The target is a radical SAM protein from a bacterium, a member of a family of enzymes that use an iron-sulfur cluster and S-adenosylmethionine to start radical chemistry. The binder is a nanobody, and both chains are numbered sequentially from their first residue.

Target sequence: MGLQVPLVYNTSGYDSTASLKELNGVINIYLPDLRYASDKWAKKFSHAPDYVVRARQAIKEMYRQVGDLVVDESDVAQTGLIVRHLILPNGLAGIEESLTWLVRELSPTVTVSIMSQYKPMHRAPRIPLLSRKITVDEHETVLQLLTDLGIENGWVQEMGSAEEYLPDFEREGHPFSPVPQGTEDSIPAKVFRGH

Starting binder sequence: QVQLVESGGGLVQAGGSLRLSCAASRSDLRIVFMGWYRQAPGKQRELVADITRSGYTIYADSVKGRFTIARDNAKNTAYLQMNSLKPEDTAVYYCNAFRNNGGRDDLWGQGTQVTVSS

Structure prediction before any mutation:
Amino acid sequence: MGLQVPLVYNTSGYDSTASLKELNGVINIYLPDLRYASDKWAKKFSHAPDYVVRARQAIKEMYRQVGDLVVDESDVAQTGLIVRHLILPNGLAGIEESLTWLVRELSPTVTVSIMSQYKPMHRAPRIPLLSRKITVDEHETVLQLLTDLGIENGWVQEMGSAEEYLPDFEREGHPFSPVPQGTEDSIPAKVFRGH
Amino acid sequence: QVQLVESGGGLVQAGGSLRLSCAASRSDLRIVFMGWYRQAPGKQRELVADITRSGYTIYADSVKGRFTIARDNAKNTAYLQMNSLKPEDTAVYYCNAFRNNGGRDDLWGQGTQVTVSS
Repeated sequence: MGLQVPLVYNTSGYDSTASLKELNGVINIYLPDLRYASDKWAKKFSHAPDYVVRARQAIKEMYRQVGDLVVDESDVAQTGLIVRHLILPNGLAGIEESLTWLVRELSPTVTVSIMSQYKPMHRAPRIPLLSRKITVDEHETVLQLLTDLGIENGWVQEMGSAEEYLPDFEREGHPFSPVPQGTEDSIPAKVFRGH
Repeated sequence: QVQLVESGGGLVQAGGSLRLSCAASRSDLRIVFMGWYRQAPGKQRELVADITRSGYTIYADSVKGRFTIARDNAKNTAYLQMNSLKPEDTAVYYCNAFRNNGGRDDLWGQGTQVTVSS
């Protein structure tokens, strides 16, 4: 009886598959980041060695456990995978390669959350390729890419949203914090339609 | 019912070229990937090349620099230009088209023999 909410694991996506297998049957919704398609940029900006293979293996294991996003009658998420991606200026995040990999290796039905409010903070203002926000053209290119890849589930943050996403470029040793979270604010209410 | 119509195979001498074509029988379908897989006798079917609607390409390492894939989205047709062919390229080449139709939906051609003589 009482209120029931899904247990959400909000993660950098840099988890070991062994650790994730210990969570099988416990986590209802995985919210991994897929930040880079290039180990060069992952190492340079986040100090994450072997990032691409590790993040992809982690996301595959999460998808094996929970599958595609399932929502209830009120469009409230119940179970599933939602892959988050922050668009970086100058194509540095490699969104086309990452989304192509998701569709090809998981499913075109995968749910994605595309974040567009990158703001250069910490060391980023002094790194020329990261020293600006994304442009309208960069944002529109991502919208077309989603359509071209047949991705119909998810949402894209609008330009000018008040919400900002601040990747931590200064962390070392443990480049990401893999912490489970059960929060209503990180659960999507609506599924992306039309493109 | 949707079919993939393949053409362009045959026999060619080593160092030669062939161009494969693959057209979906309906031009109104939104096809995500079009590409080719190949299967030599006694071997597993392997990816040769794939291309998305946006033009993003994936090639097997063994064909990079020699093969070029392209597509015409209006006609739902893909083309594989195969240059500098080697005897080890000999295989049946299968066109594949992949779309989101409530999930992964793959279409396969009947296969086209490519034979490269030394």

All the structures and effects described here are computed, not measured at the bench.

In the starting model, the nanobody sits on a surface built from target helix residues Glu96, Glu97, Thr100, Val103, Arg104, Asp148 and Leu149, with the loop residues Pro108 and Gly150 beside them. In CDR1, Val32 packs on Leu149, and Phe33 on Thr100 and the target's Arg104. In CDR2, Asp50 forms a salt bridge with that same arginine, Thr52 packs on Leu149, Arg53 packs on Asp148, Ser54 hydrogen-bonds to Glu96, and Tyr56 lies against Glu96, Glu97 and Thr100. In CDR3, Phe98 packs on Val103 and Pro108, Asn100 packs on Pro108 and hydrogen-bonds to the backbone of Gly150, and the binder's Arg104 hydrogen-bonds to the backbone of the target's Arg104. Framework residues Tyr37 and Leu47 also touch the target's Arg104.

Problem: The first variant carries p.Tyr56Arg, a swap in CDR2. What happens?

Solution: It is predicted to be strongly deleterious, so the starting design remains the running best. Tyr56 packs on Glu96, Glu97 and Thr100; with arginine there, the interface can no longer be modelled with confidence. Arginine's charge should suit the two glutamates, so the loss of the aromatic ring is the likelier cause.

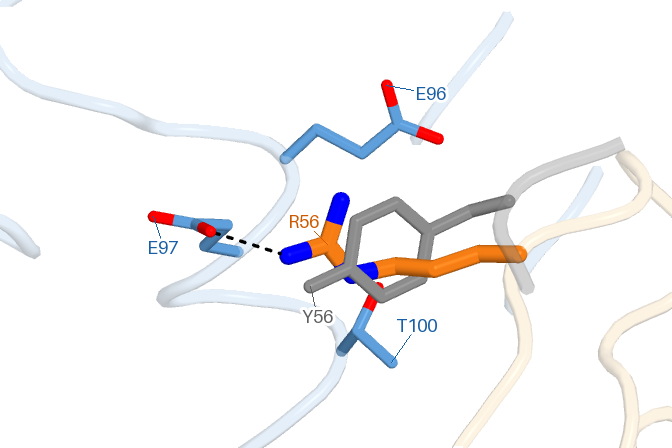
Close-up of p.Tyr56Arg, with the old side chain in gray, the new one in orange and target residues Glu96, Glu97 and Thr100 in blue. Here and below, any dashes link polar atoms that lie close in one sampled model; some don't hold up in repeat predictions, and the text doesn't count them.

Problem: Two CDR2 positions change together: p.Asp50Trp + p.Tyr56Gln. How does the pair fare?

Solution: Predicted affinity decreases sharply, and neither swap is kept. Asp50 gives up its salt bridge with the target's Arg104, Tyr56 its packing on Glu96, Glu97 and Thr100, and neither replacement settles into a reliable modelled position. Tryptophan has no charge to offer the arginine, which may matter, but the pair does not show how the damage is shared.

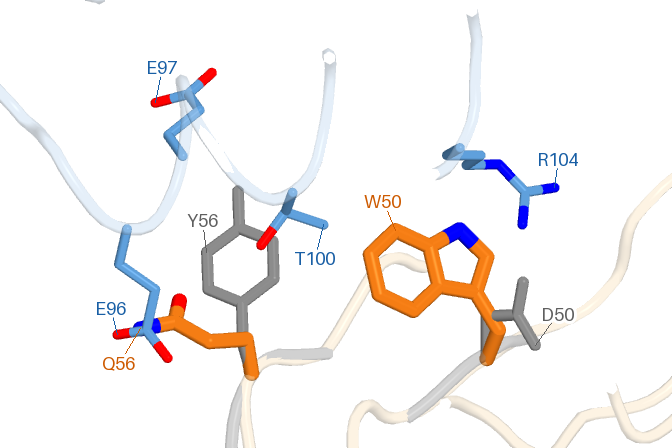
Close-up of p.Asp50Trp + p.Tyr56Gln laid onto the earlier design's pose, with target residues Glu96, Glu97, Thr100 and Arg104.

Problem: The next variant joins a CDR2 swap to a CDR3 swap: p.Thr52Asn + p.Asn100Asp. Better or worse?

Solution: Much worse: the combination is predicted to be severely damaging, and the running best stands. Before, Thr52 packs on Leu149, while Asn100 packs on Pro108 and hydrogen-bonds to the backbone of Gly150. Afterwards neither site is modelled with confidence. The new negative charge at position 100 may be unwelcome, though the two swaps cannot be separated here.

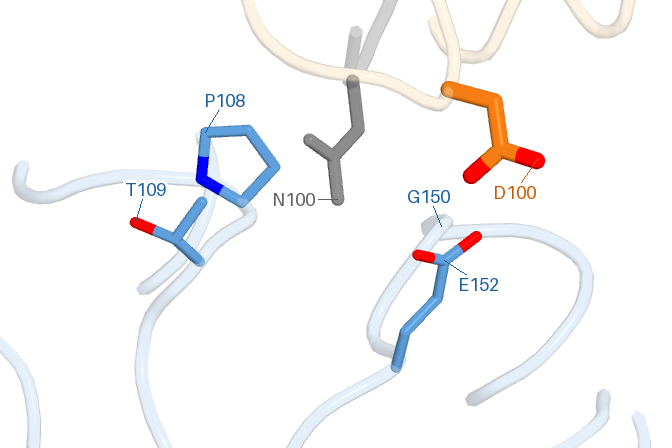
Close-up of p.Asn100Asp laid onto the earlier design's pose, with target residues Pro108, Thr109, Gly150 and Glu152.

Problem: Position 52 in CDR2 is changed alone, by p.Thr52Ser. What is the effect?

Solution: This swap is predicted to be beneficial and becomes part of the running best. Ser52 loses the packing on Leu149, and Tyr37 loses its hydrogen bond to the target's Arg104. In exchange, Ile58 now packs on that arginine, and the binder's Arg104 packs on Pro108. Perhaps the smaller serine lets its neighbours settle closer.

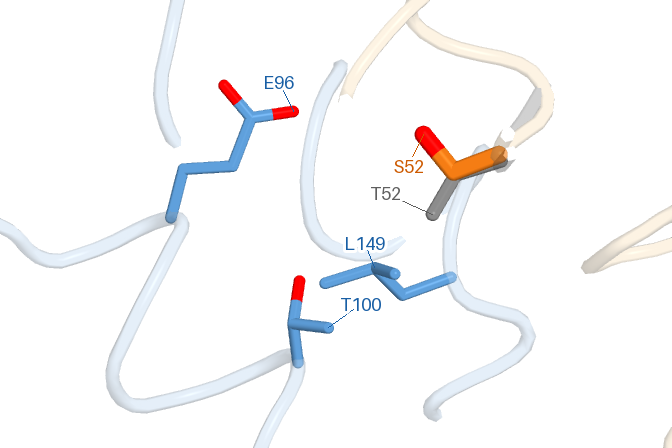
Close-up of p.Thr52Ser, with target residues Glu96, Thr100 and Leu149.

Problem: CDR3 residue Asn100 is replaced by an aromatic one, p.Asn100Tyr. Does the site accept it?

Solution: No; predicted binding is greatly reduced, and asparagine stays. Asn100 combines packing on Pro108 with a hydrogen bond to the backbone of Gly150, and tyrosine has no dependable modelled placement there. Its bulk is a plausible reason.

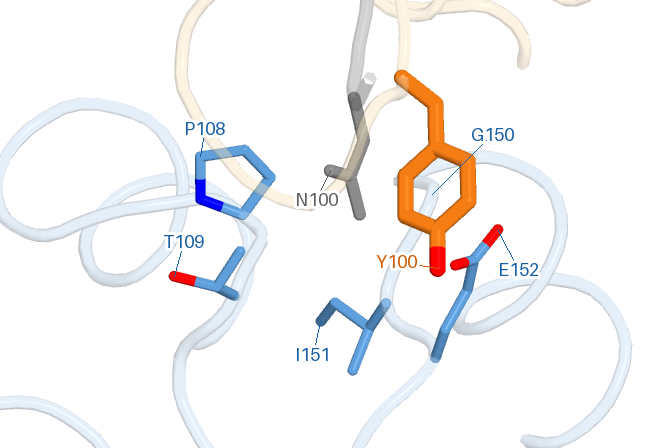
Close-up of p.Asn100Tyr laid onto the earlier design's pose, with target residues Pro108, Thr109, Gly150, Ile151 and Glu152.

Problem: In CDR2, p.Ser54Asn exchanges one polar side chain for a larger one. Is that a safe change?

Solution: It is predicted to be highly deleterious, and the running best is unchanged. In that design Ser54 hydrogen-bonds to Glu96 and packs on Asp148. Asn54 is not placed reliably against either. Both side chains are polar, so the extra size is the simpler suspect.

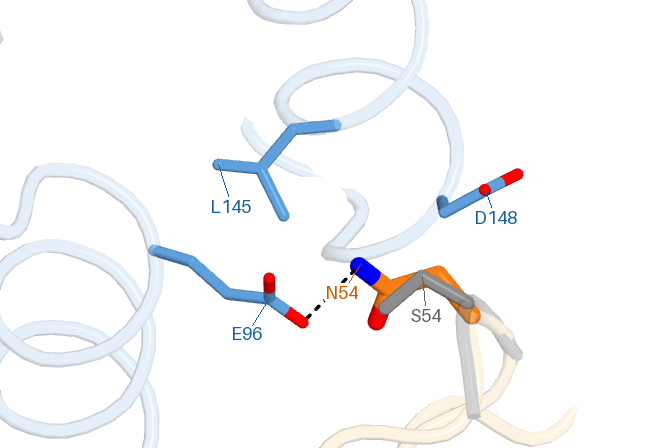
Close-up of p.Ser54Asn, with target residues Glu96, Leu145 and Asp148.

Problem: A small CDR3 residue gains a side chain through p.Gly103Ser. What follows?

Solution: Predicted affinity decreases, though less drastically than with p.Ser54Asn, and glycine is retained. Position 103 only grazes Pro108 and Thr109, with either residue. The changes lie around it: Asn100 gains a hydrogen bond to the backbone of Pro108 and packing on Gly150, while Ser54 loses its packing on Asp148 and the binder's Arg104 its packing on Pro108. Even a small added side chain may disturb this loop.

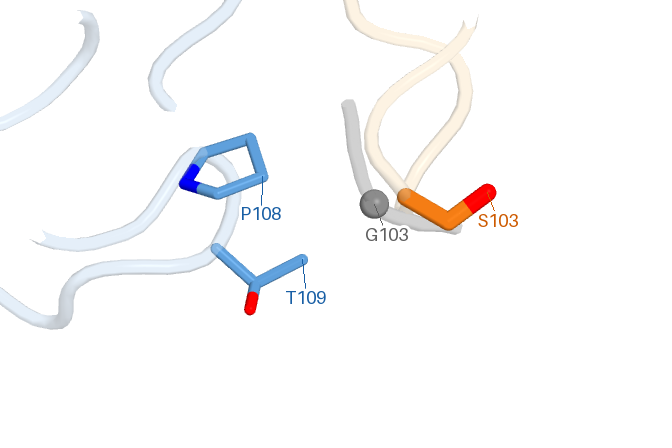
Close-up of p.Gly103Ser, with target residues Pro108 and Thr109.

Problem: In CDR1, Arg30 forms a salt bridge with Asp148 in the running best. The swap is p.Arg30His. Is the arginine worth keeping?

Solution: Apparently not, since histidine is predicted to be advantageous and is carried forward. The salt bridge goes, but His30 packs on Thr147 and Asp148 and its side chain hydrogen-bonds to their backbone. A compact aromatic ring that is also polar seems to suit this spot.

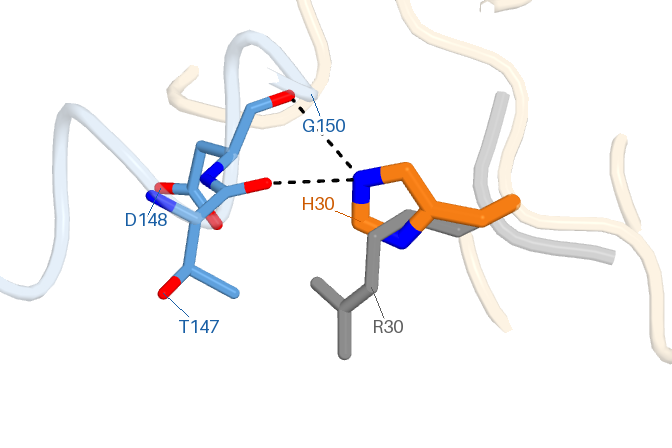
Close-up of p.Arg30His, with target residues Thr147, Asp148 and Gly150.

Problem: The CDR1 swap p.Phe33Ile keeps the side chain greasy but removes its ring. Is that enough?

Solution: Predicted binding is reduced, so phenylalanine remains. Phe33 packs on Thr100 and the target's Arg104, whereas Ile33 reaches only the arginine. A new hydrogen bond from Tyr56 to Glu97 does not make up for it. The missing aromatic face is a reasonable explanation.

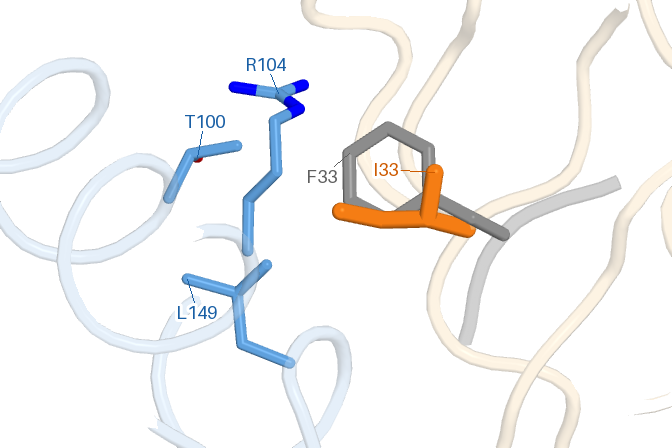
Close-up of p.Phe33Ile, with target residues Thr100, Arg104 and Leu149.

Problem: With His30 now in place, p.Ser54Asn returns alongside a CDR3 swap, p.Gly102Phe. Does the new setting help?

Solution: The pair is predicted to be strongly damaging and is dropped. Ser54 again starts with its hydrogen bond to Glu96 and packing on Asp148, Gly102 with only a glancing touch on Thr109, and neither new residue is confidently placed. The larger asparagine already fails alone in an earlier background; what phenylalanine adds remains unknown.

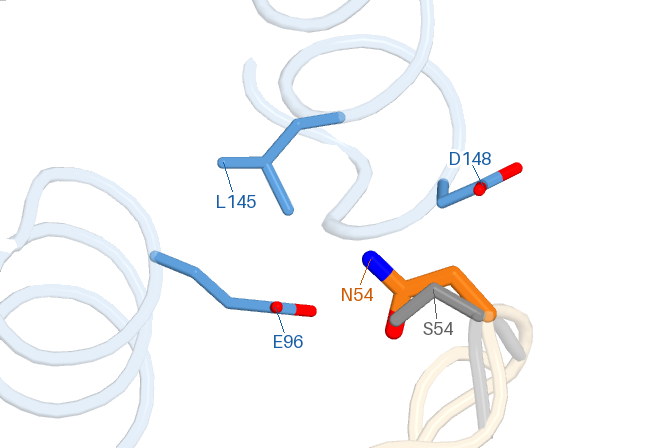
Close-up of p.Ser54Asn from the paired variant, laid onto the earlier design's pose, with target residues Glu96, Leu145 and Asp148.

Problem: Arg99, in CDR3, has no lasting contact with the target. Can p.Arg99Leu replace it freely?

Solution: Far from it: the swap is predicted to be markedly deleterious, and arginine stays. Leu99 makes no lasting contact either, and Phe33 even gains packing on Val103. The listed contacts leave this result unexplained.

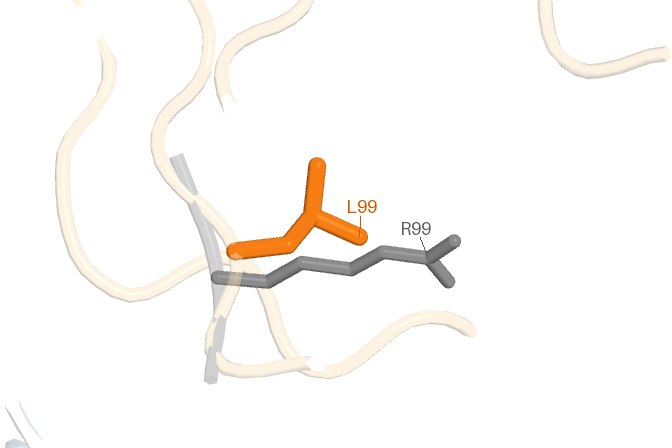
Close-up of p.Arg99Leu, with no target residue close enough to be drawn.

Problem: The binder's own Arg104, in CDR3, becomes aromatic through p.Arg104Phe. What is the consequence?

Solution: Predicted affinity falls steeply, and the running best keeps its arginine. That side chain hydrogen-bonds to the backbone of the target's Arg104 and packs on Pro108; phenylalanine has no trustworthy modelled position. It could in principle pack on a proline, but it cannot replace the side-chain hydrogen bond, which may be what counts.

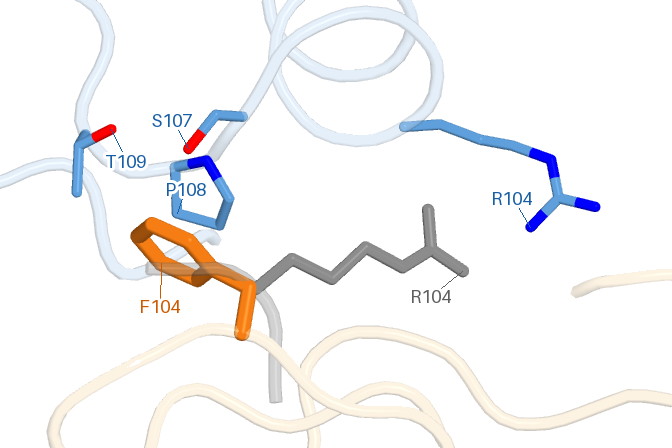
Close-up of p.Arg104Phe, with target residues Arg104, Ser107, Pro108 and Thr109.

Problem: A CDR1 swap and a CDR3 swap arrive together: p.Val32Ile + p.Asp105Thr. What does the pair do?

Solution: Together they are predicted to be beneficial, and both enter the running best. Val32 packs on Leu149; Ile32 packs on Leu149 and Gly150, as its extra size might allow. Position 105 has no lasting target contact before or after. Ser54 loses its packing on Asp148, and Tyr56 its packing on Glu97. The gain belongs to the pair, since neither swap is tested alone.

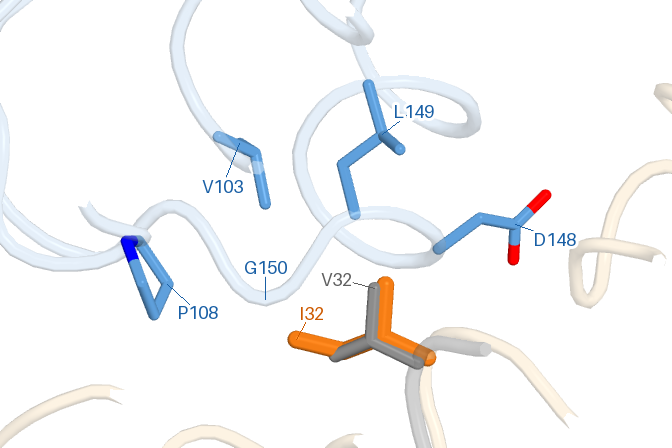
Close-up of p.Val32Ile, with target residues Val103, Pro108, Asp148, Leu149 and Gly150.

Problem: Position 33 in CDR1 is tried with another aliphatic residue, p.Phe33Leu. Does leucine serve?

Solution: Predicted binding is much reduced, and Phe33 is kept. Leu33 still packs on Thr100 and the target's Arg104, Ile32 gains packing on Pro108, and Tyr56 regains Glu97. Phe98, however, loses its packing on the target's Arg104. As with isoleucine, the absent ring is the likely weakness.

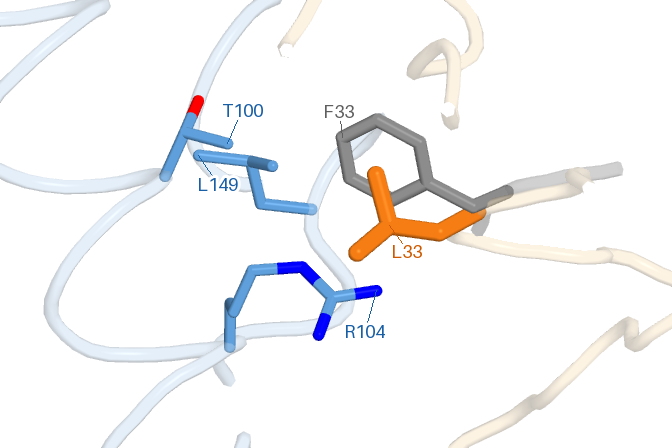
Close-up of p.Phe33Leu, with target residues Thr100, Arg104 and Leu149.

Problem: In CDR2, p.Arg53Tyr trades a positive charge for an aromatic ring beside Asp148. Is it a fair trade?

Solution: The swap is predicted to be deleterious, so arginine stays. Tyr53 still packs on Asp148, and nearby Phe33 gains Leu149, Asp50 gains packing on the target's Arg104, and Ser54 packs on Asp148 again. Losing the positive charge next to an aspartate could outweigh these gains.

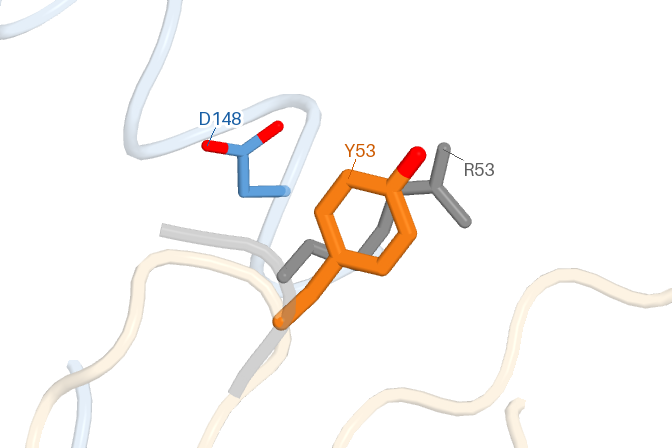
Close-up of p.Arg53Tyr, with target residue Asp148.

Problem: CDR1 position 30 changes once more, by p.His30Asn. Can a smaller polar side chain do histidine's work?

Solution: It is predicted to be damaging, and His30 holds its place. Asn30 loses both the packing on Thr147 and Asp148 and the hydrogen bonds to their backbone, and Ile32 lets go of Gly150. Phe33 gains Leu149 and Tyr56 gains Glu97, without rescuing the variant. Asparagine may simply be too small here.

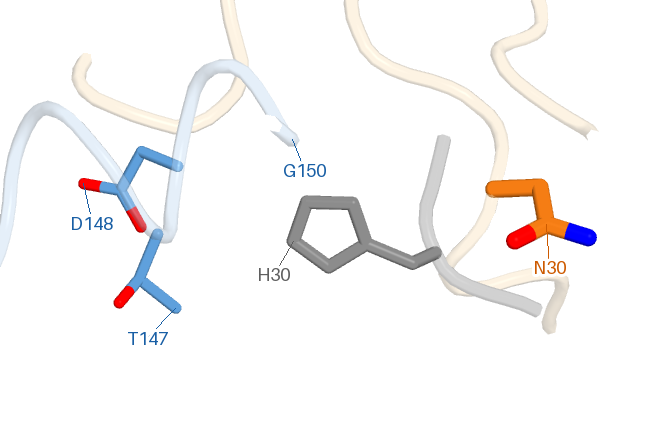
Close-up of p.His30Asn, with target residues Thr147, Asp148 and Gly150.

The overall best design therefore carries p.Arg30His + p.Val32Ile + p.Thr52Ser + p.Asp105Thr, and its predicted affinity is far higher than that of the starting design, with a confidently modelled interface.

Final binder sequence: QVQLVESGGGLVQAGGSLRLSCAASRSDLHIIFMGWYRQAPGKQRELVADISRSGYTIYADSVKGRFTIARDNAKNTAYLQMNSLKPEDTAVYYCNAFRNNGGRTDLWGQGTQVTVSS

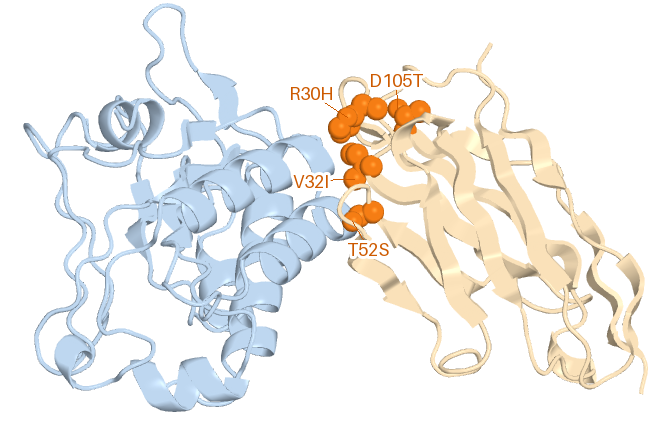
The whole final complex, target in pale blue and binder in pale orange, with the side chains that differ from the start shown as orange spheres.

What does this target want from a binder? The predictions favor aromatic rings at positions 33 and 56: isoleucine and leucine both fall short at 33, as does arginine at 56, while glutamine at 56 fails only in company. They favor histidine at 30, above both arginine and asparagine, where it meets Thr147 and Asp148. Beside Asp148, a positive charge at 53 is preferred to tyrosine. Small serines suit 52 and 54, where asparagine should be avoided, though at 52 it is tried only in a pair. In CDR3, Asn100 and Arg104 are best left alone, since both pair packing on Pro108 with hydrogen bonds to target backbone, and Gly103 is better without a side chain. Arg99 is also worth keeping, for reasons the contacts do not reveal. Other lessons are softer. Asp50 makes a sensible salt bridge with the target's Arg104, but its replacement is tested only alongside another swap. Isoleucine at 32 and threonine at 105 are favored as a pair, and phenylalanine at 102 is never judged alone. Phe98 and Ile58 pack on the target in the final model, but no swap tests them.